Side-chain substitutions in a minibinder against an archaeal H protein

The target is the probable glycine cleavage system H protein of a Candidatus Bathyarchaeota archaeon.

Target sequence: MVVVGEEVVEIEGIRLPKDLYYTERNLWLKPEPDGTVRIGFNDLAQKLIKKVVSVRFFPAGRKVRKGGIFGSVESAKWVERVRSPVAGTIVEVNEELKRNPGLVNEDPYGRGWFVRIKPDSPEELQQVLSELPHGDAVEDYLRKQIEKFLKKG

Starting design, a 72-residue minibinder: QNLSEETIDKFEEVFEKVLKKATRSDGKITLDGKTYTESELFKLIYDQYFKDIDPSLRDSIFLVFLEFIEEQ

The two are predicted to dock like this:
């Protein structure tokens, strides 16, 4: 279960909690107290891909490179590869998505989470997070992502 | 430890054999005159070559397939 802060940016019906970190491919990241990072689709990603019919992950224990595939999300429209923003090891996968892939659409910030990754280096995680939109930067990020993925098409 | 390097190499040998006959057009894969999405082609390969393998590995084999396609 992912717990997010109360403050949310909403533009054109797309909702992004400010208390998360966001990537160029519309993933959210949440650093957790144990030093891992949780990853899922943000609200824009789930709207773009439409109804999710299948989610696949490498199992816990798999090492991933920075930018390496940890899973895939499939709709009738396409298969989206999902990639880790950090080098590390998958320590937990959301097994509920195997029988309930629609949770990616219905609850992207809660029950629709993908994996937790233990970074190879806590310092590398902090460097990656320092480069990602978060907090006051989320509004501009969402405007740019809407322009890129919804308007420029 | 869920997939060994040796096991991955065996999967990739199958992928290479099948995809050697395939062509790509407009984001799809054409094999023997029929056009497939990535998922459709994977199902064909899986059913023909990997149905006797532990079914819990199916997701991992698919993800290795996606990685293999990107390298081509």
């Amino acid at each position: 279960m992912v717990v997010v802060g109360e403050e949310v940016v909403e533009i054109e019906g797309i909702r992004l909690p400010k208390d998360l970190y966001y990537t160029e491919r519309n993933l959210w990241l949440k650093p957790e107290p144990d030093g891992t990072v949780r990853i899922g689709f943000n609200d824009l990603a789930q709207k773009l891909i439409k109804k999710v019919v299948s989610v696949r992950f490498f199992p816990a224990g798999r090492k991933v490179r920075k930018g390496g595939i940890f899973g895939s999300v499939e709709s009738a429209k396409w298969v989206e590869r999902v990639r880790s923003p950090v080098a590390g090891t998958i320590v937990e996968v959301n097994e509920e998505l195997k029988r309930n892939p629609g949770l990616v659409n219905e609850d992207p910030y809660g029950r629709g989470w993908f994996v937790r990754i233990k970074p190879d280096s806590p310092e590398e995680l902090q460097q990656v997070l320092s480069e990602l939109p978060h907090g006051d930067a989320v509004e501009d990020y969402l405007r740019k992502q809407i322009e890129k993925f919804l308007k420029k098409g | 430890q869920n997939l060994s390097e040796e096991t991955i190499d065996k999967f990739e040998e199958v992928f290479e054999k099948v995809l050697k006959k395939a062509t790509r057009s407009d984001g799809k894969i054409t094999l023997d005159g029929k056009t497939y999405t990535e998922s459709e082609l994977f199902k064909l390969i899986y059913d023909q070559y990997f149905k006797d393998i532990d079914p819990s590995l199916r997701d991992s084999i698919f993800l290795v397939f996606l990685e293999f396609i990107e390298e081509q």

Every structure and binding effect described here is a computational prediction, not a measurement.

The first variant combines L3Y, I8V, D59N and E67R. In the starting design, which serves as the reference, binder D59 forms salt bridges with target R56 and K98. Binder L3, I8 and E67 graze target R62, and E67 also brushes F58 and I69. Given these substitutions, the model would expect greatly diminished binding. No reliable complex emerges. Removing two acidic groups near basic target residues may be responsible, although no substitution is isolated.

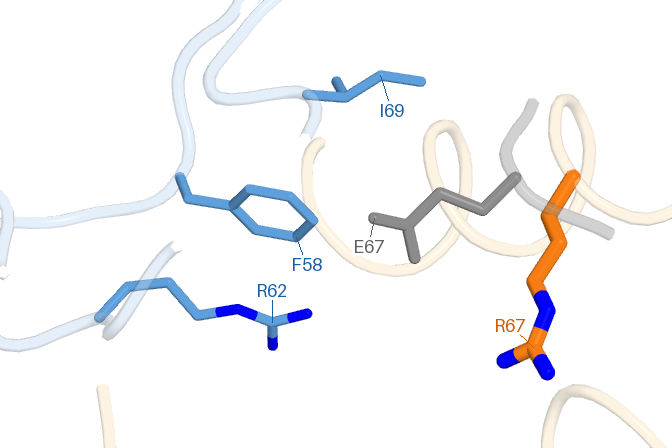
E67R, laid onto the reference pose, beside target F58, R62 and I69, with the old side chain gray, the new one orange and target residues blue. Throughout, dashed lines are the polar contacts of just the one model drawn; the text goes by what most predictions agree on, which may be fewer bonds.

The next variant, N2Q, lengthens an amide in the binder's N-terminal loop that rests on target P59. Predicted binding strength seems about level with the reference, which is retained. Q2 only skims target P59 and G61, while binder E67 settles against target F58. This loop contact probably contributes little.

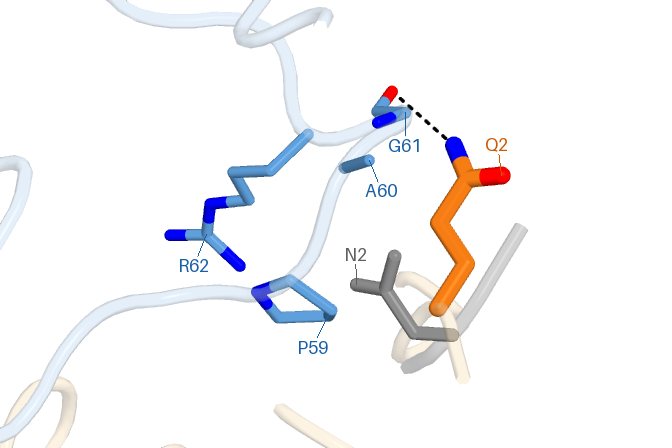
N2Q beside target P59, A60, G61 and R62.

L66H replaces a leucine in the binder's third helix that lies against target R81. Carrying it, the binder forms a predicted interaction far weaker than that of the reference. The model cannot place the variant with confidence. Leucine can cover the hydrocarbon portion of an arginine side chain, a role for which a polar ring is presumably ill suited.

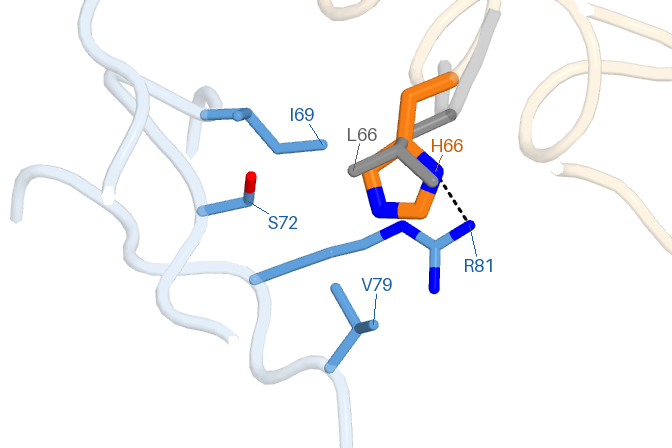
L66H among target I69, S72, V79 and R81.

N2D, S60L, L63V and E70L are made together. Binder N2 touches target P59, and in the third helix S60 meets target F58, L63 sits against F57, F58, G71 and S72, and E70 pairs with R81 and R83. The model would expect this combination to bind much less well, and finds no dependable arrangement. Valine shortens a widely engaged side chain and leucine cannot form salt bridges, so either could account for the loss.

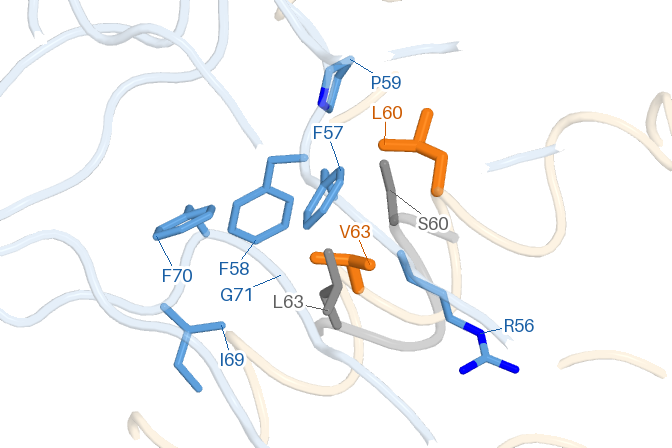
L63V and S60L near target R56, F57, F58 and G71.

Another variant alters the third helix with V64M, L66E, I69Q and E70W. Binder V64 leans on target F58, L66 and E70 lie along target R81, and binder I69 just reaches that arginine. E70 also bridges to both R81 and R83. Computed binding strength seems far lower than for the reference, and the binding mode is unresolved. The new glutamate at 66 evidently does not make up for the other changes, perhaps because that site needs nonpolar packing more than charge.

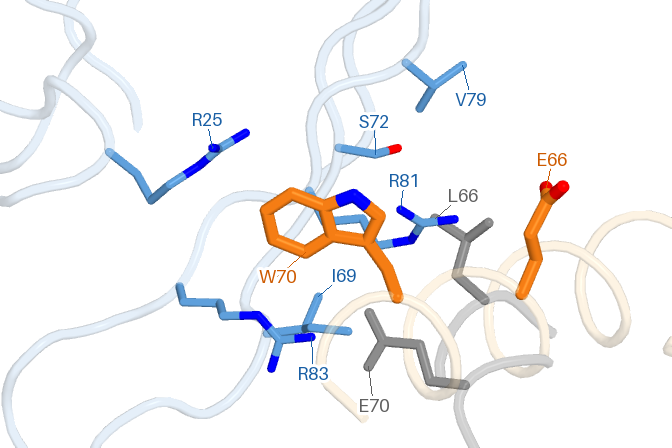
L66E and E70W near target V79, R81 and R83.

N2V, E38T, S60Y and L63I span the loop and two helices. Besides the contacts of binder N2 with target P59, S60 with F58, and L63 with F57, F58, G71 and S72, they affect a salt bridge from E38, in the second helix, to target R81. The modelled interaction is much weaker than that of the reference. V2 and T38 make no lasting contact, Y60 covers target F58 and P59, and I63 gains R56 and F70 but leaves S72. The added packing may be outweighed by the lost salt bridge or by the altered fit at 63.

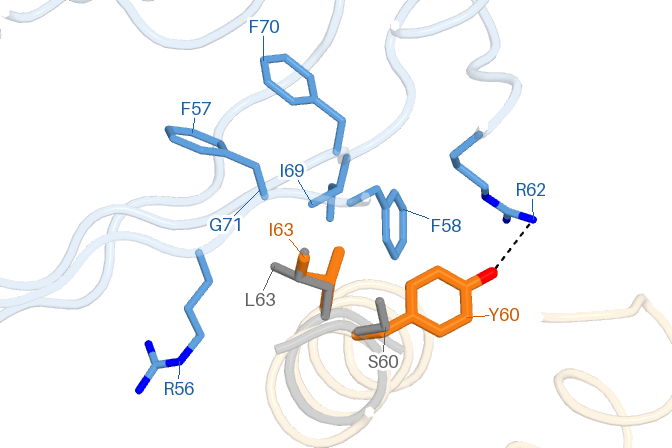
L63I and S60Y near target R56, F57, F58, F70 and G71.

L66W puts a large aromatic group in place of the leucine lying on target R81. Given this substitution, the model would expect sharply reduced binding. It yields no convincing complex. Since histidine fares similarly, the site probably needs the shape of leucine as well as its hydrophobicity, and leaves little room for a rigid ring.

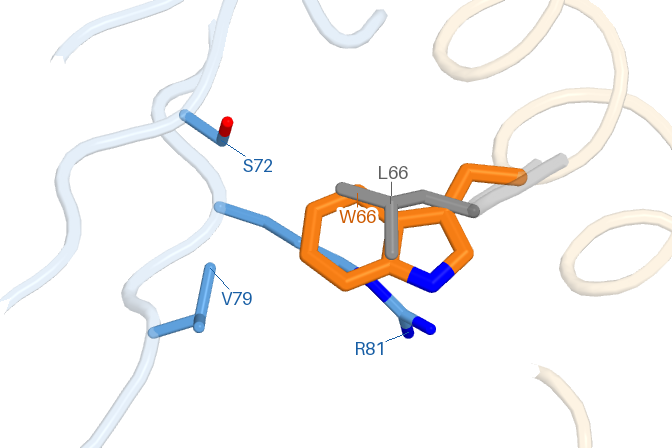
L66W beside target S72, V79 and R81.

N2Y introduces an aromatic ring where the binder's asparagine touches target P59. Predicted binding strength seems roughly equal to that of the reference, which stays in place. Y2 rests on target G61 instead, and binder E67 again meets target F58. Tolerance of both glutamine and tyrosine suggests a peripheral position with space to spare.

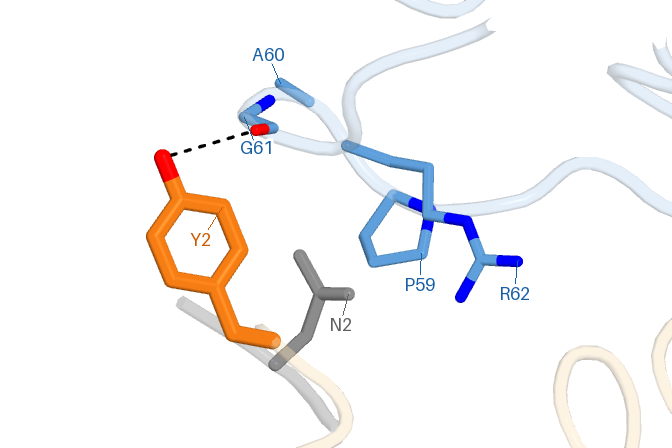
N2Y beside target P59, A60, G61 and R62.

L3D, S60W, L63W and E70Y form the next variant. Binder L3 grazes target R62, S60 and L63 share target F58, L63 extends to F57, G71 and S72, and E70 pairs with R81 and R83. Carrying these substitutions, the binder is predicted to interact far more weakly than the reference. Its position on the target is uncertain. Two tryptophans about a helical turn apart could crowd F58, though the missing carboxylate at 70 is also a plausible cause.

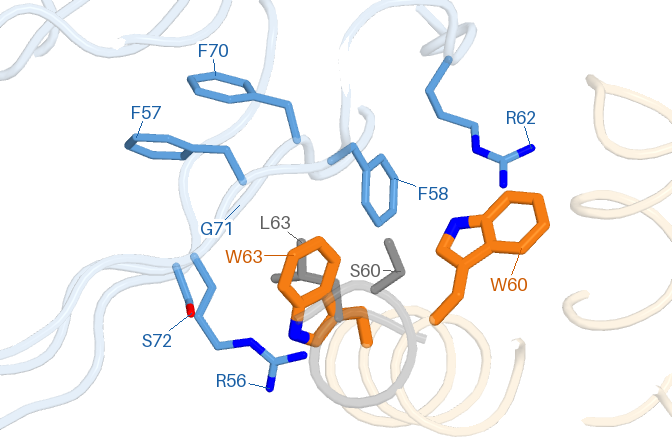
L63W and S60W near target F57, F58, G71 and S72.

E70W alone replaces the glutamate that lies on target R81 and forms salt bridges with R81 and R83. The model would expect binding to fall steeply. W70 still rests on R81 but forms neither bridge. Binder E71 now pairs with R83 and L3 reaches target F58, while F62 leaves target V79 and R58 moves away from target R56. Aromatic packing, even with a neighbouring acid recruited, apparently cannot replace a carboxylate serving both arginines.

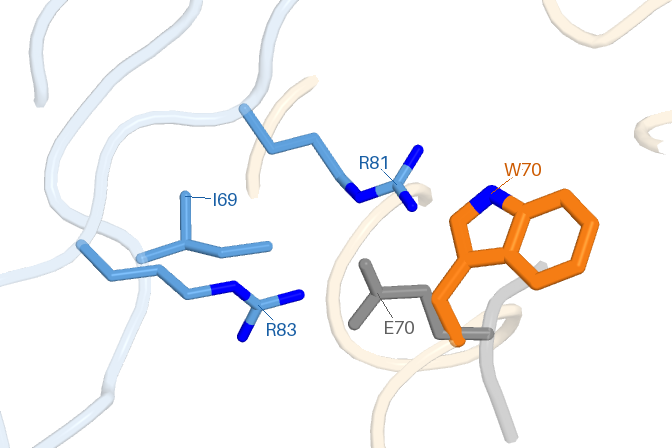
E70W beside target I69, R81 and R83.

L63P changes the leucine that contacts target F57, F58, G71 and S72. Computed binding strength seems much lower than for the reference, with no trustworthy pose. Proline lacks both the reach of leucine and a backbone amide hydrogen, so it probably removes packing while distorting the helix that carries most of the interface.

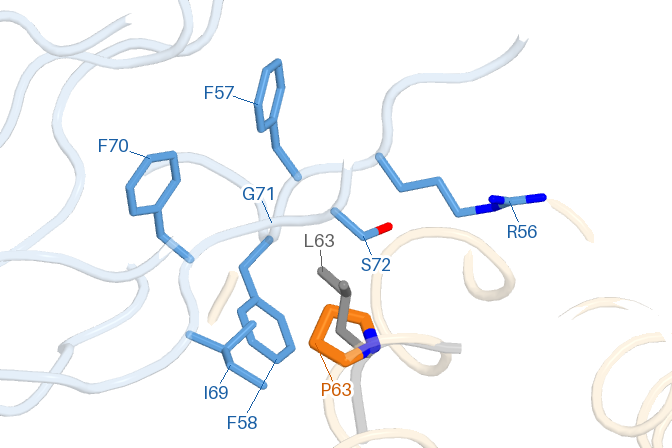
L63P, laid onto the reference pose, near target F57, F58, G71 and S72.

E70D shortens by one methylene the acid that lies along target R81 and pairs with R81 and R83. Carrying it, the binder forms a predicted interaction stronger than that of the reference, and this variant becomes the new reference. D70 keeps both salt bridges but gives up the packing against R81. Together with E70W, this suggests that charge matters more than bulk here. The shorter side chain may also lose less freedom on binding, although the contacts alone do not explain the gain.

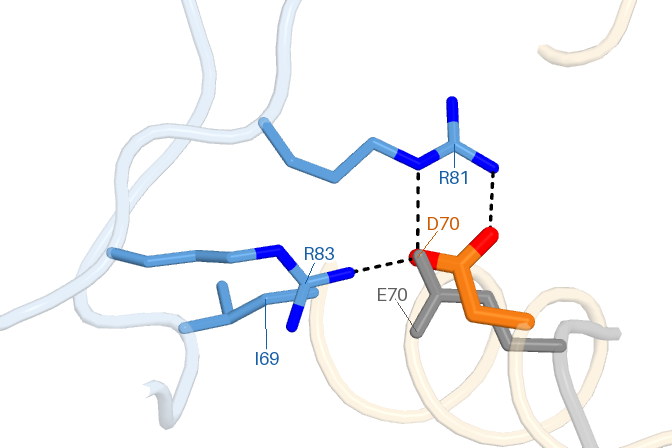
E70D beside target I69, R81 and R83.

N2Q, F11V, E13K and E71S are then added. In the current reference, binder N2 lies against target R62 and E71 brushes target R65, while F11 and E13, in the first helix, have no persistent target contact. The model would expect improved binding, and all four are carried forward in a new reference. Q2 hydrogen-bonds to the backbone of target A60, and V11, K13 and S71 make no regular contact. Binder L63 gains target I69, and L66 gains V79. Closer seating of the third helix may underlie the gain, but no single substitution can be credited, particularly as N2Q alone made little difference earlier.

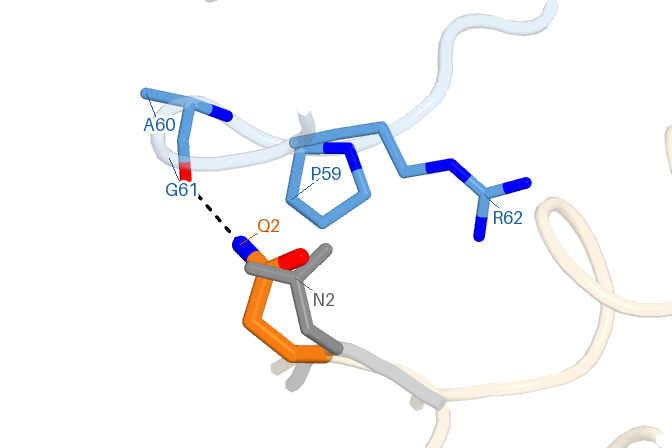
N2Q beside target P59, A60, G61 and R62.

The following variant carries Q1M, L3M, D59T and F62S. Binder Q1 and L3 lightly touch target P59 and R62, respectively. D59 lies against target R56 and forms a salt bridge with it, while F62 covers R56 and V79. Predicted binding strength seems far below that of the reference. The binder adopts a different pose, in which none of the new residues holds a target contact. Losing both the charge pairing and the aromatic cover at R56 plausibly releases this end of the helix.

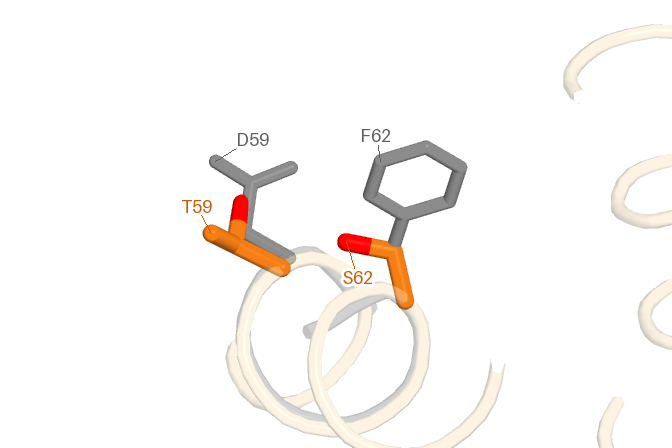
D59T and F62S, with the reference binder laid onto the variant's pose and no target residue near enough to draw.

Q2N, K34V, S39T and I69L are tested together. Binder Q2 hydrogen-bonds to the backbone of target A60 and S39 to target E74, I69 grazes target R81, and K34, on a strand, has no stable target contact. The modelled interaction approximately matches that of the reference, so none is adopted. N2 returns to target R62, T39 keeps the hydrogen bond and adds packing on E74, L69 still grazes R81, and V34 stays uninvolved. Binder L66 loses target V79. Threonine probably serves because it preserves the hydroxyl, and the A60 bond appears dispensable in this combination.

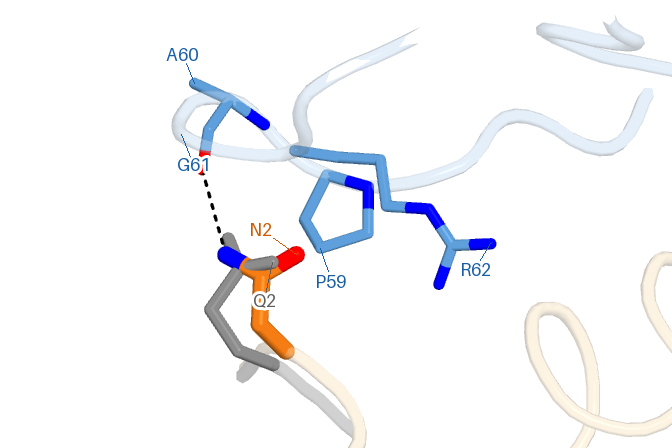
Q2N beside target P59, A60, G61 and R62.

D59E, L63I, E67R and D70N all fall in the third helix. Binder D59 pairs with target R56, and D70 with R81 and R83. L63 contacts target F57, F58, I69, G71 and S72, and E67 also rests on I69. Given these substitutions, the model would expect greatly diminished binding, and it settles on no clear complex. Neutralizing D70 and reversing the charge at 67 probably suit this basic surface poorly, while isoleucine may fit less well than leucine. These effects cannot be separated.

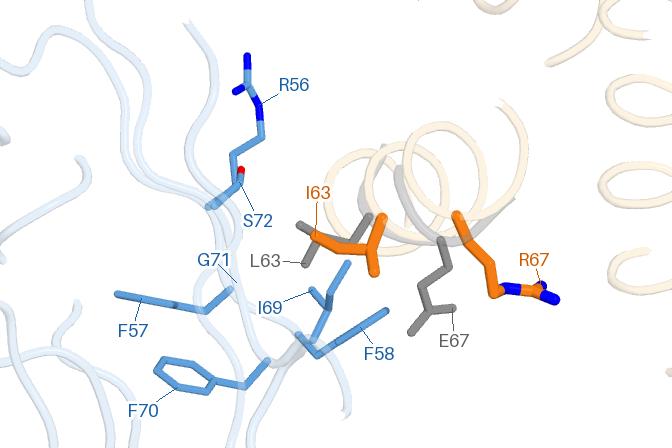
L63I and E67R, laid onto the reference pose, near target F57, F58, I69 and G71.

The best design overall carries N2Q, F11V, E13K, E70D and E71S. It is predicted to bind far better than the starting design, with a confidently modelled interface.

Final sequence: QQLSEETIDKVEKVFEKVLKKATRSDGKITLDGKTYTESELFKLIYDQYFKDIDPSLRDSIFLVFLEFIDSQ

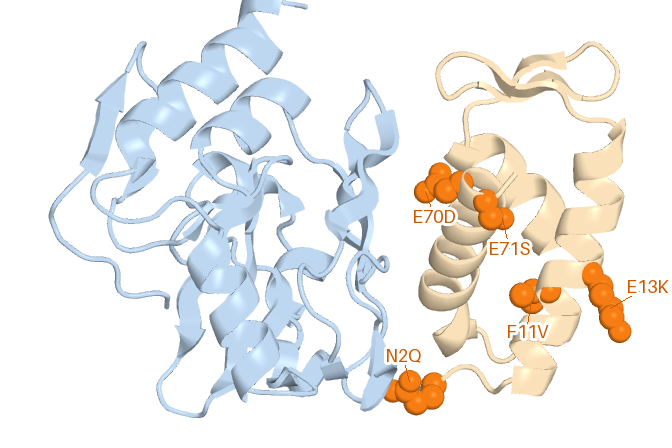
The final complex, with the target pale blue, the binder pale orange and side chains that differ from the start as orange spheres.

For this target, the predictions favor a helix with a nonpolar middle flanked by acids. Leucine is preferred at binder position 63, against target F57, F58, I69, G71 and S72, and at 66, against V79 and R81. Binder position 70 calls for a carboxylate, preferably aspartate, to pair with target R81 and R83. The evidence for other contacts comes from combined substitutions and is less direct. It supports keeping binder D59 and F62 at target R56, the small S60 and V64 at F58, E38 at R81, and a hydroxyl at 39 for E74. Position 2 is permissive. The predictions argue against proline at 63, rings at 66 and tryptophan at 70 and, more tentatively, against bulky residues at 60, resizing or reshaping L63, arginine at 67 and removing acids that face the target's arginines.